User: The target is bacterial V-type ATP synthase subunit D.

Target sequence: MGRKSWVKINIAATKTNLLKSKKLLSLTREGHALLDEKRRILINELTSVVHIVDKLQREVDIAMQGAYGLMDKTIVIMGRKRLEELSFSIDIKTSLSISERRIMGVSLPIINMNVKENPPYYSAYEVSFYVDEVIIRFKEILKLIIQLAEKKIALIRIAKEVQKTIRKVNALEKIYLPFYEDSVKYINDRLDEDSREAFSMLKLIKERISFVARHS

Starting minibinder: DLYEKLISELEKIASEKKNGFGREFARPLYDVFKKLISEYPDNFTDEEIEVIAEEFKSLIKFL

Co-folded model of the target and the binder:
Amino acid sequence: MGRKSWVKINIAATKTNLLKSKKLLSLTREGHALLDEKRRILINELTSVVHIVDKLQREVDIAMQGAYGLMDKTIVIMGRKRLEELSFSIDIKTSLSISERRIMGVSLPIINMNVKENPPYYSAYEVSFYVDEVIIRFKEILKLIIQLAEKKIALIRIAKEVQKTIRKVNALEKIYLPFYEDSVKYINDRLDEDSREAFSMLKLIKERISFVARHS
Amino acid sequence: DLYEKLISELEKIASEKKNGFGREFARPLYDVFKKLISEYPDNFTDEEIEVIAEEFKSLIKFL
């Protein structure tokens, strides 16, 4: 049954503490503006990557449909047995390198894949150019799948950083900015009240000094 | 471990293909996946490796 009490930080109302609090408020506002800009840039990048993923997914779907259509046609023309025999000579070789680019502190992978080697996969004796075309289409699909995986990983990393950034912006807006704004107001109000009290006291002292001098 | 499990899953799906071309086109995907794991092990999290594996599984299923 304990209710957690609101604890307002006690800061002595001095001009030094006013300046410190104003500096902290200014730094917090600058941090908020930076994080807000980071949020906007990352959301724009996220939206862009989503569109790229959608485009790549459609390209993969179309390429797969075309490749299957061509494969079926090739089976009709050459026969399953002959295609099975040719398949054992197919040797698709790849090379990979991974680099990265950074955006607002997020490291995004760039997967570079080269599909190499066009050796003679089969003898020249009655080799259907349909087989060559099938191979070309699946090589293209392989390239597209790598691009799709790359962009999906980028999507995950950007989304996680957006979420982190939103949490930081929310903390600044709901906790730290109000705290520093209240602290500056409190100290400033207290110093203004002390100034008014000091001015009233000086005026009273002047009246007493004037009275004593006239009657002494 | 995770990598051996994912490689095994990819091989299982590929072995279920009745089409010899499908099996031979699946092999480059295995090779790429193995290269990513062996040559670039610190470049991706386990979650990200699973995303890559899922994309490759999806392609192999249609081969």

All structures and binding effects here are model predictions, so experiments might show something different.

Is predicted binding diminished in the E24T, F25W variant?

Advisor: No, it is computed to be about the same. T24 still meets target S87. W25 keeps most of the old ring's contacts, including target M71, V134, I135 and F138, though not I92. This hydrophobic patch seems to tolerate a larger aromatic. The starting design remains the baseline.

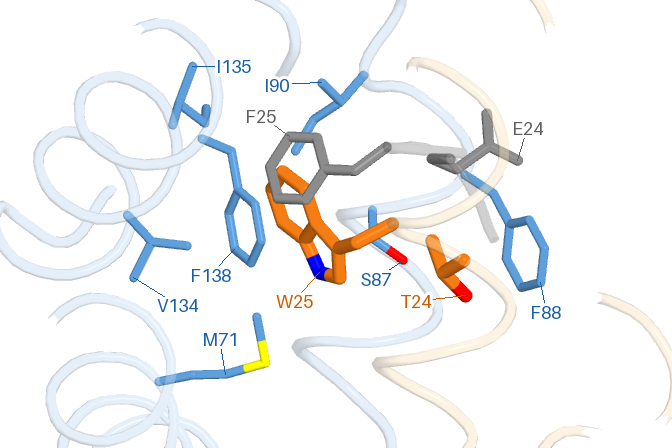
F25W and E24T near target M71, S87 and F138, with old side chains gray, new ones orange and target residues blue. In every panel, a dashed line is a polar contact in that particular model; the text counts only contacts that most of the models share.

User: Do Y40V and E47K disrupt the modelled association?

Advisor: Yes, predicted association is severely disrupted, with no reliable placement of the binder. Baseline Y40 hydrogen-bonds to the backbone of target L96, and E47 pairs with target K160. Valine is short and nonpolar, while lysine would bring like charges together, so either could be responsible. Neither is kept.

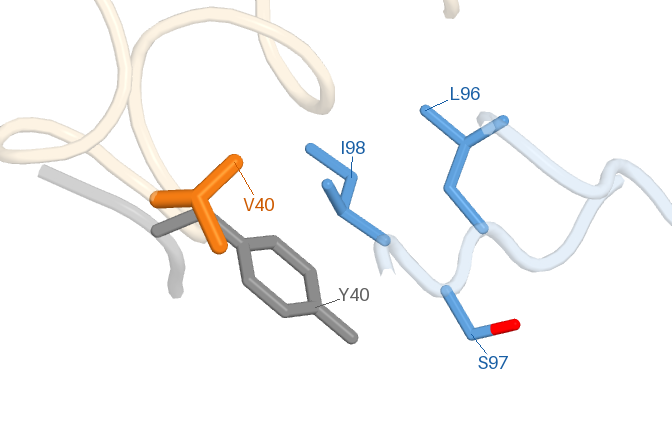
Y40V beside target L96, S97 and I98.

User: Should F44R, L59K be considered a gain-of-binding variant?

Advisor: No, it loses much predicted binding and has no convincing docked structure. Baseline F44 nestles among target I98, P109, I111 and I153, and L59 against target M64, I141 and I145. Burying charges in these greasy sites is probably costly. The baseline stands.

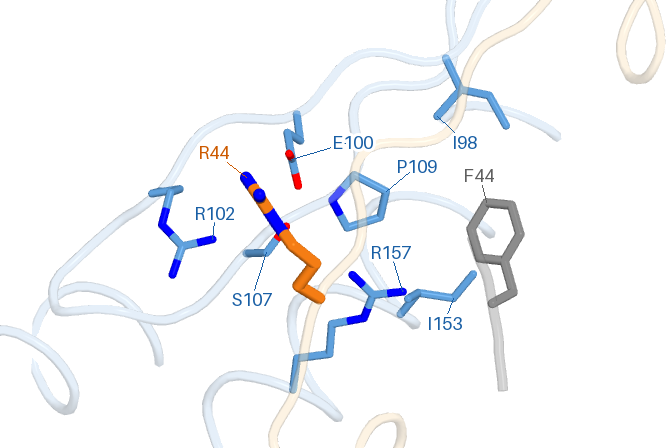
F44R, overlaid on the baseline's pose, near target I98, P109 and I153.

User: Is computed binding diminished with F44L and F56Y?

Advisor: Yes, it is predicted to fall sharply. Of the target residues around F44, leucine reaches only I153. Y56 keeps target I145 but loses I146, and adds a hydroxyl to a nonpolar surface. Poorer packing at either site could explain the fall, and both are dropped.

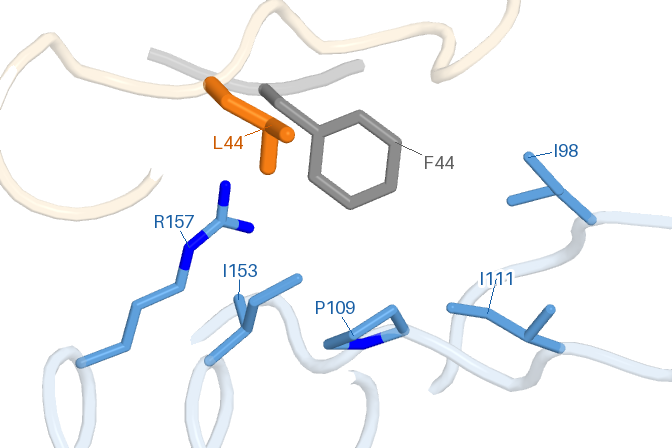
F44L among target I98, P109, I111 and I153.

User: Do L36V and V51D disrupt the predicted association?

Advisor: Yes, severely: the model cannot place the binder with confidence. Baseline L36 rests on target L96, which valine may be too short to reach. V51 touches target K152 and I156, and aspartate could suit the lysine but hardly the isoleucine. The baseline is unchanged.

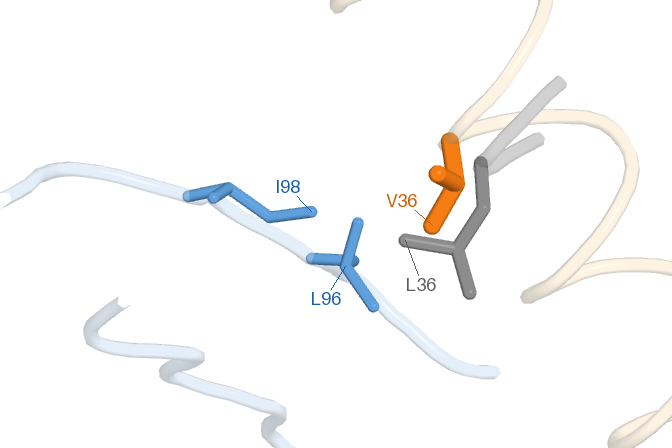
L36V near target L96 and I98.

User: Does the F25I, K35M variant gain binding in the model?

Advisor: No, the predicted loss is large. I25 retains only target F138 from the ring's broad patch. M35 still lies along target T94 and L96, but cannot make lysine's hydrogen bonds to T94. Binder R27 also loses its links to target I90 and D91. Both replacements are discarded.

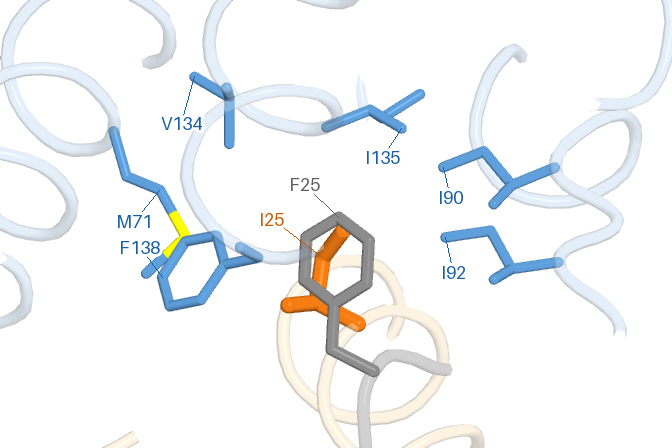
F25I facing target M71, I92, V134 and F138.

User: Is predicted binding diminished when F25I comes with R23Y?

Advisor: Yes, it is diminished in the model. Y23 gives up arginine's salt bridge to target E84 and finds no lasting partner. I25 again reaches only target F138. That recurring loss suggests the patch needs a broad ring, though F25I never appears alone. The baseline holds.

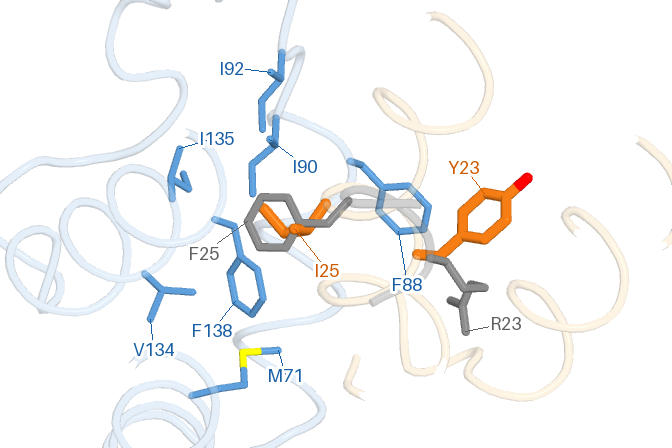
F25I and R23Y with target M71, F88, I90 and F138.

User: Do S58K and F62M disrupt the computed association?

Advisor: No, association is predicted to improve, and this becomes the baseline. Neither serine nor lysine at 58 makes steady target contact. M62 keeps target M64 and the backbone hydrogen bond to target Y68, but loses the ring's packing against Y68. Contacts elsewhere come and go, leaving the gain unexplained.

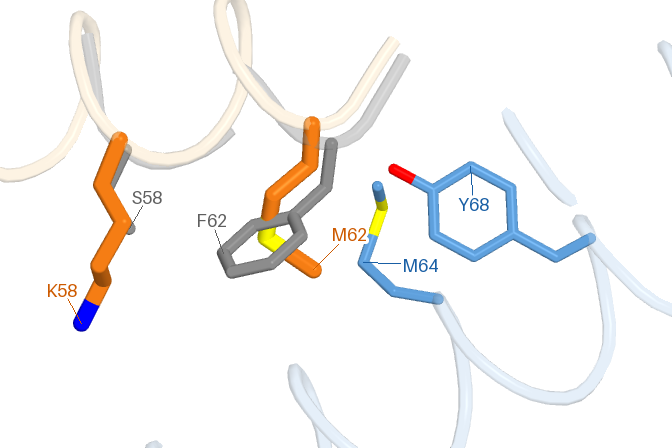
F62M and S58K with target M64 and Y68.

User: Should E24K, L63K count as a modelled gain of binding?

Advisor: No, predicted binding weakens. K24 adds target F88 to its S87 contact. K63, however, only grazes target Y68 and D72, whereas leucine's backbone hydrogen-bonds to Y68 and its side chain meets target F138. Losing that terminal hold may outweigh the addition. Neither is kept.

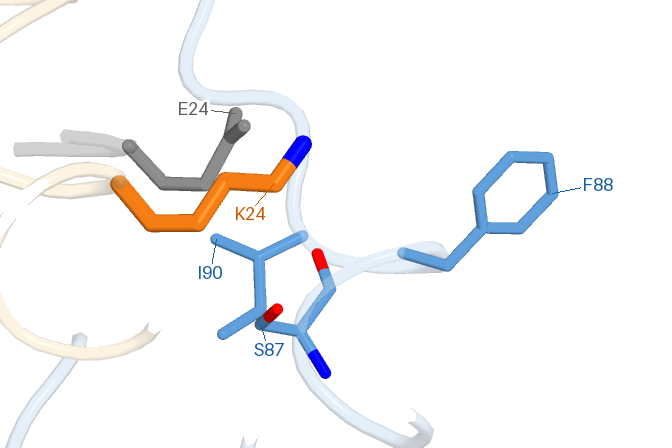
E24K beside target S87, F88 and I90.

User: Is modelled binding diminished with K18E and V51I?

Advisor: Yes, it is predicted to decline despite some added contacts elsewhere. K18 brushes target E84, which glutamate would tend to repel, and E18 has no steady partner. I51 keeps target I156 but loses K152. Either change might be the cause, and the baseline stays.

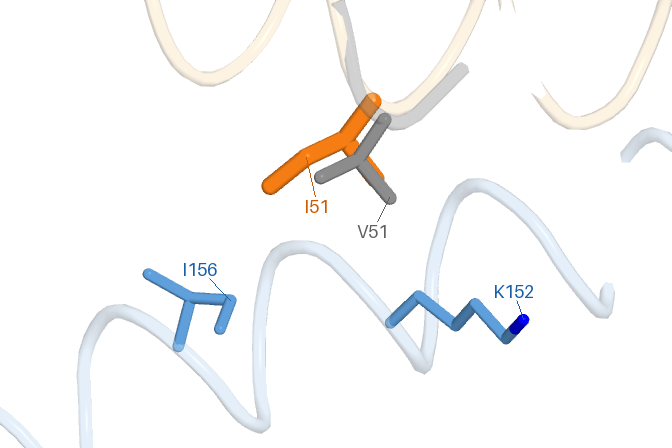
V51I near target K152 and I156.

User: Do Y40T and F56L disrupt association in the model?

Advisor: Yes, the predicted disruption is large. T40 keeps target I98 but loses S97 and the hydrogen bond to L96. L56 hardly reaches target I145, where phenylalanine sits snugly. Both smaller side chains seem to fall short of their sites, and both are dropped.

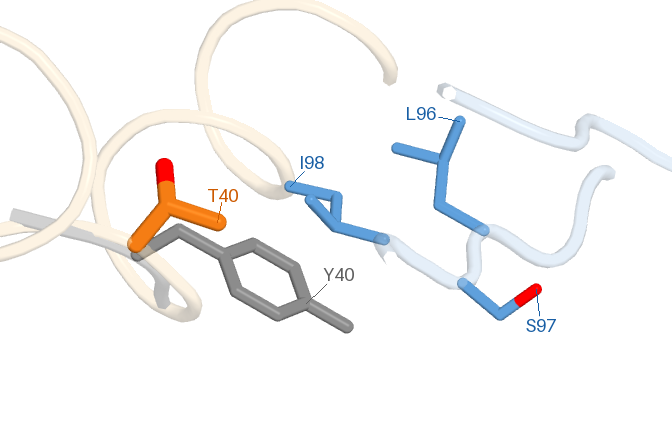
Y40T alongside target L96, S97 and I98.

User: Is E47R, E48A expected to be a gain-of-binding variant?

Advisor: No, it loses heavily in the predictions, with no dependable binding arrangement. Baseline E47 and E48 form salt bridges with target K160 and R157. Reversing one charge and removing the other probably spoils the match to this basic patch. The baseline is retained.

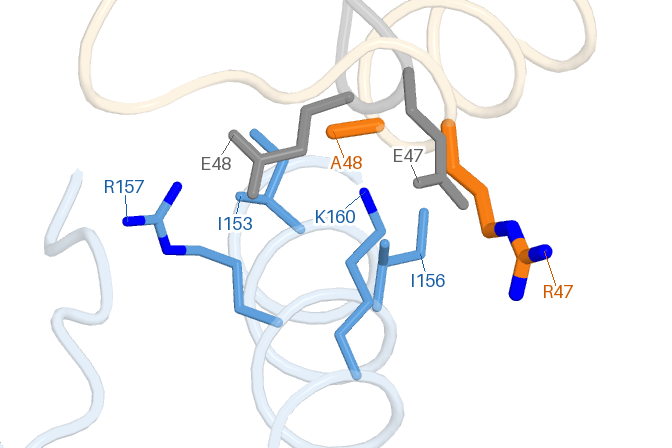
E48A and E47R near target I153, R157 and K160.

User: Is predicted binding diminished with E24F and L29S?

Advisor: No, it is enhanced in the model, giving a new baseline. F24 keeps target S87 and adds hydrophobic I90. S29 only skims target F138 and L142, giving up leucine's firm contact with L142. The added ring is a plausible source of the gain, but its effect is not isolated.

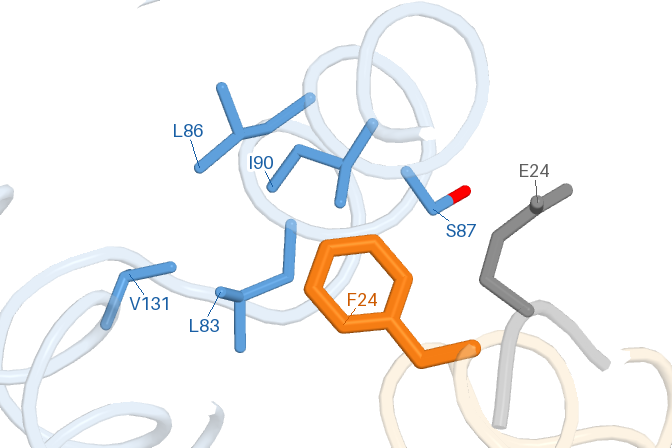
E24F near target L83, S87 and I90.

User: Do S29V and K58L disrupt the modelled association?

Advisor: Yes, predicted association suffers. V29, like serine, makes only glancing contact with target L142. L58 removes a positive charge near target K152, which might be expected to help, but forms no steady contact. The contacts do not explain this loss. Both replacements are dropped.

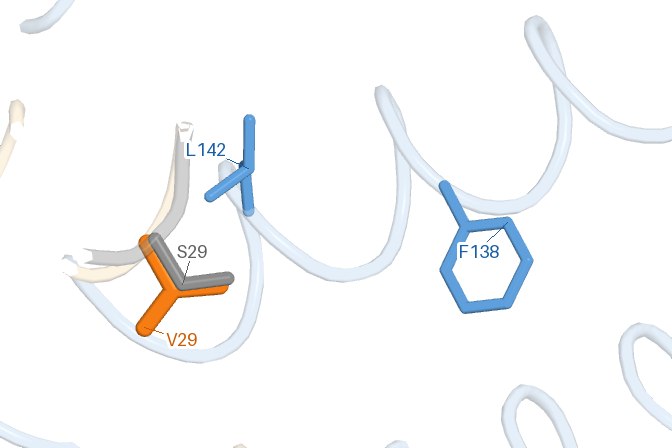
S29V near target F138 and L142.

User: Should E48D, L59F be considered a predicted gain-of-binding variant?

Advisor: Yes, it gains computed binding and becomes the baseline. The shorter D48 preserves the salt bridge to target R157 and contact with I153. Where L59 meets only target I145, F59 also reaches M64, F138 and I141. Fuller hydrophobic packing probably helps, although binder L63 loses contacts and D48 may contribute.

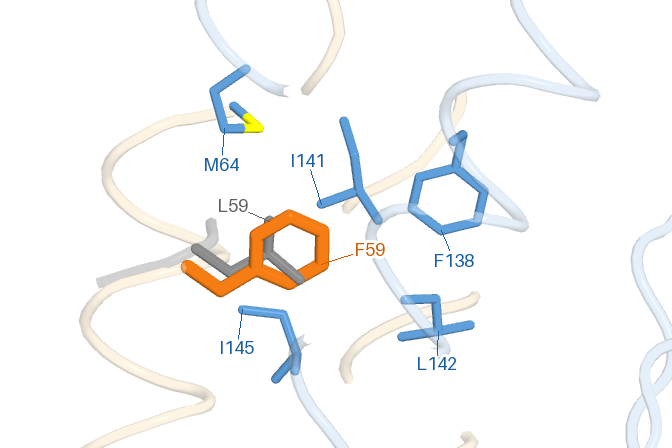
L59F among target M64, F138, I141 and I145.

User: Which design is best overall?

Advisor: The one carrying E24F, L29S, E48D, S58K, L59F and F62M, which is predicted to bind far better than the start.

Final sequence: DLYEKLISELEKIASEKKNGFGRFFARPSYDVFKKLISEYPDNFTDEDIEVIAEEFKKFIKML

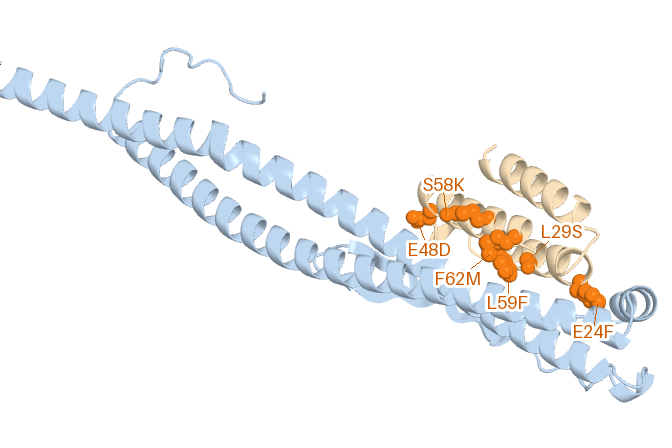
The final complex, with the target pale blue, the binder pale orange and changed side chains as orange spheres.

User: What does this target want from a binder?

Advisor: The predictions favor aromatic rings along its hydrophobic surface: binder F24 near target I90, F25 against V134, I135 and F138, F44 between I98 and I153, and F56 and F59 around I145. Tryptophan appears tolerated at 25, and binder L36 and V51 supply aliphatic packing.

They also favor polar anchors: binder K35 and Y40 hydrogen-bonding to the target backbone at T94 and L96, R23 opposite target E84, and acids at 47, 48 and 55 facing target K160, R157 and K152.

Since replacements come in pairs, individual effects remain inferences. Still, the predictions argue against shrinking the rings at 25, 40, 44 or 56, placing charges at 44, 51, 59 or 63, or making 47 positive.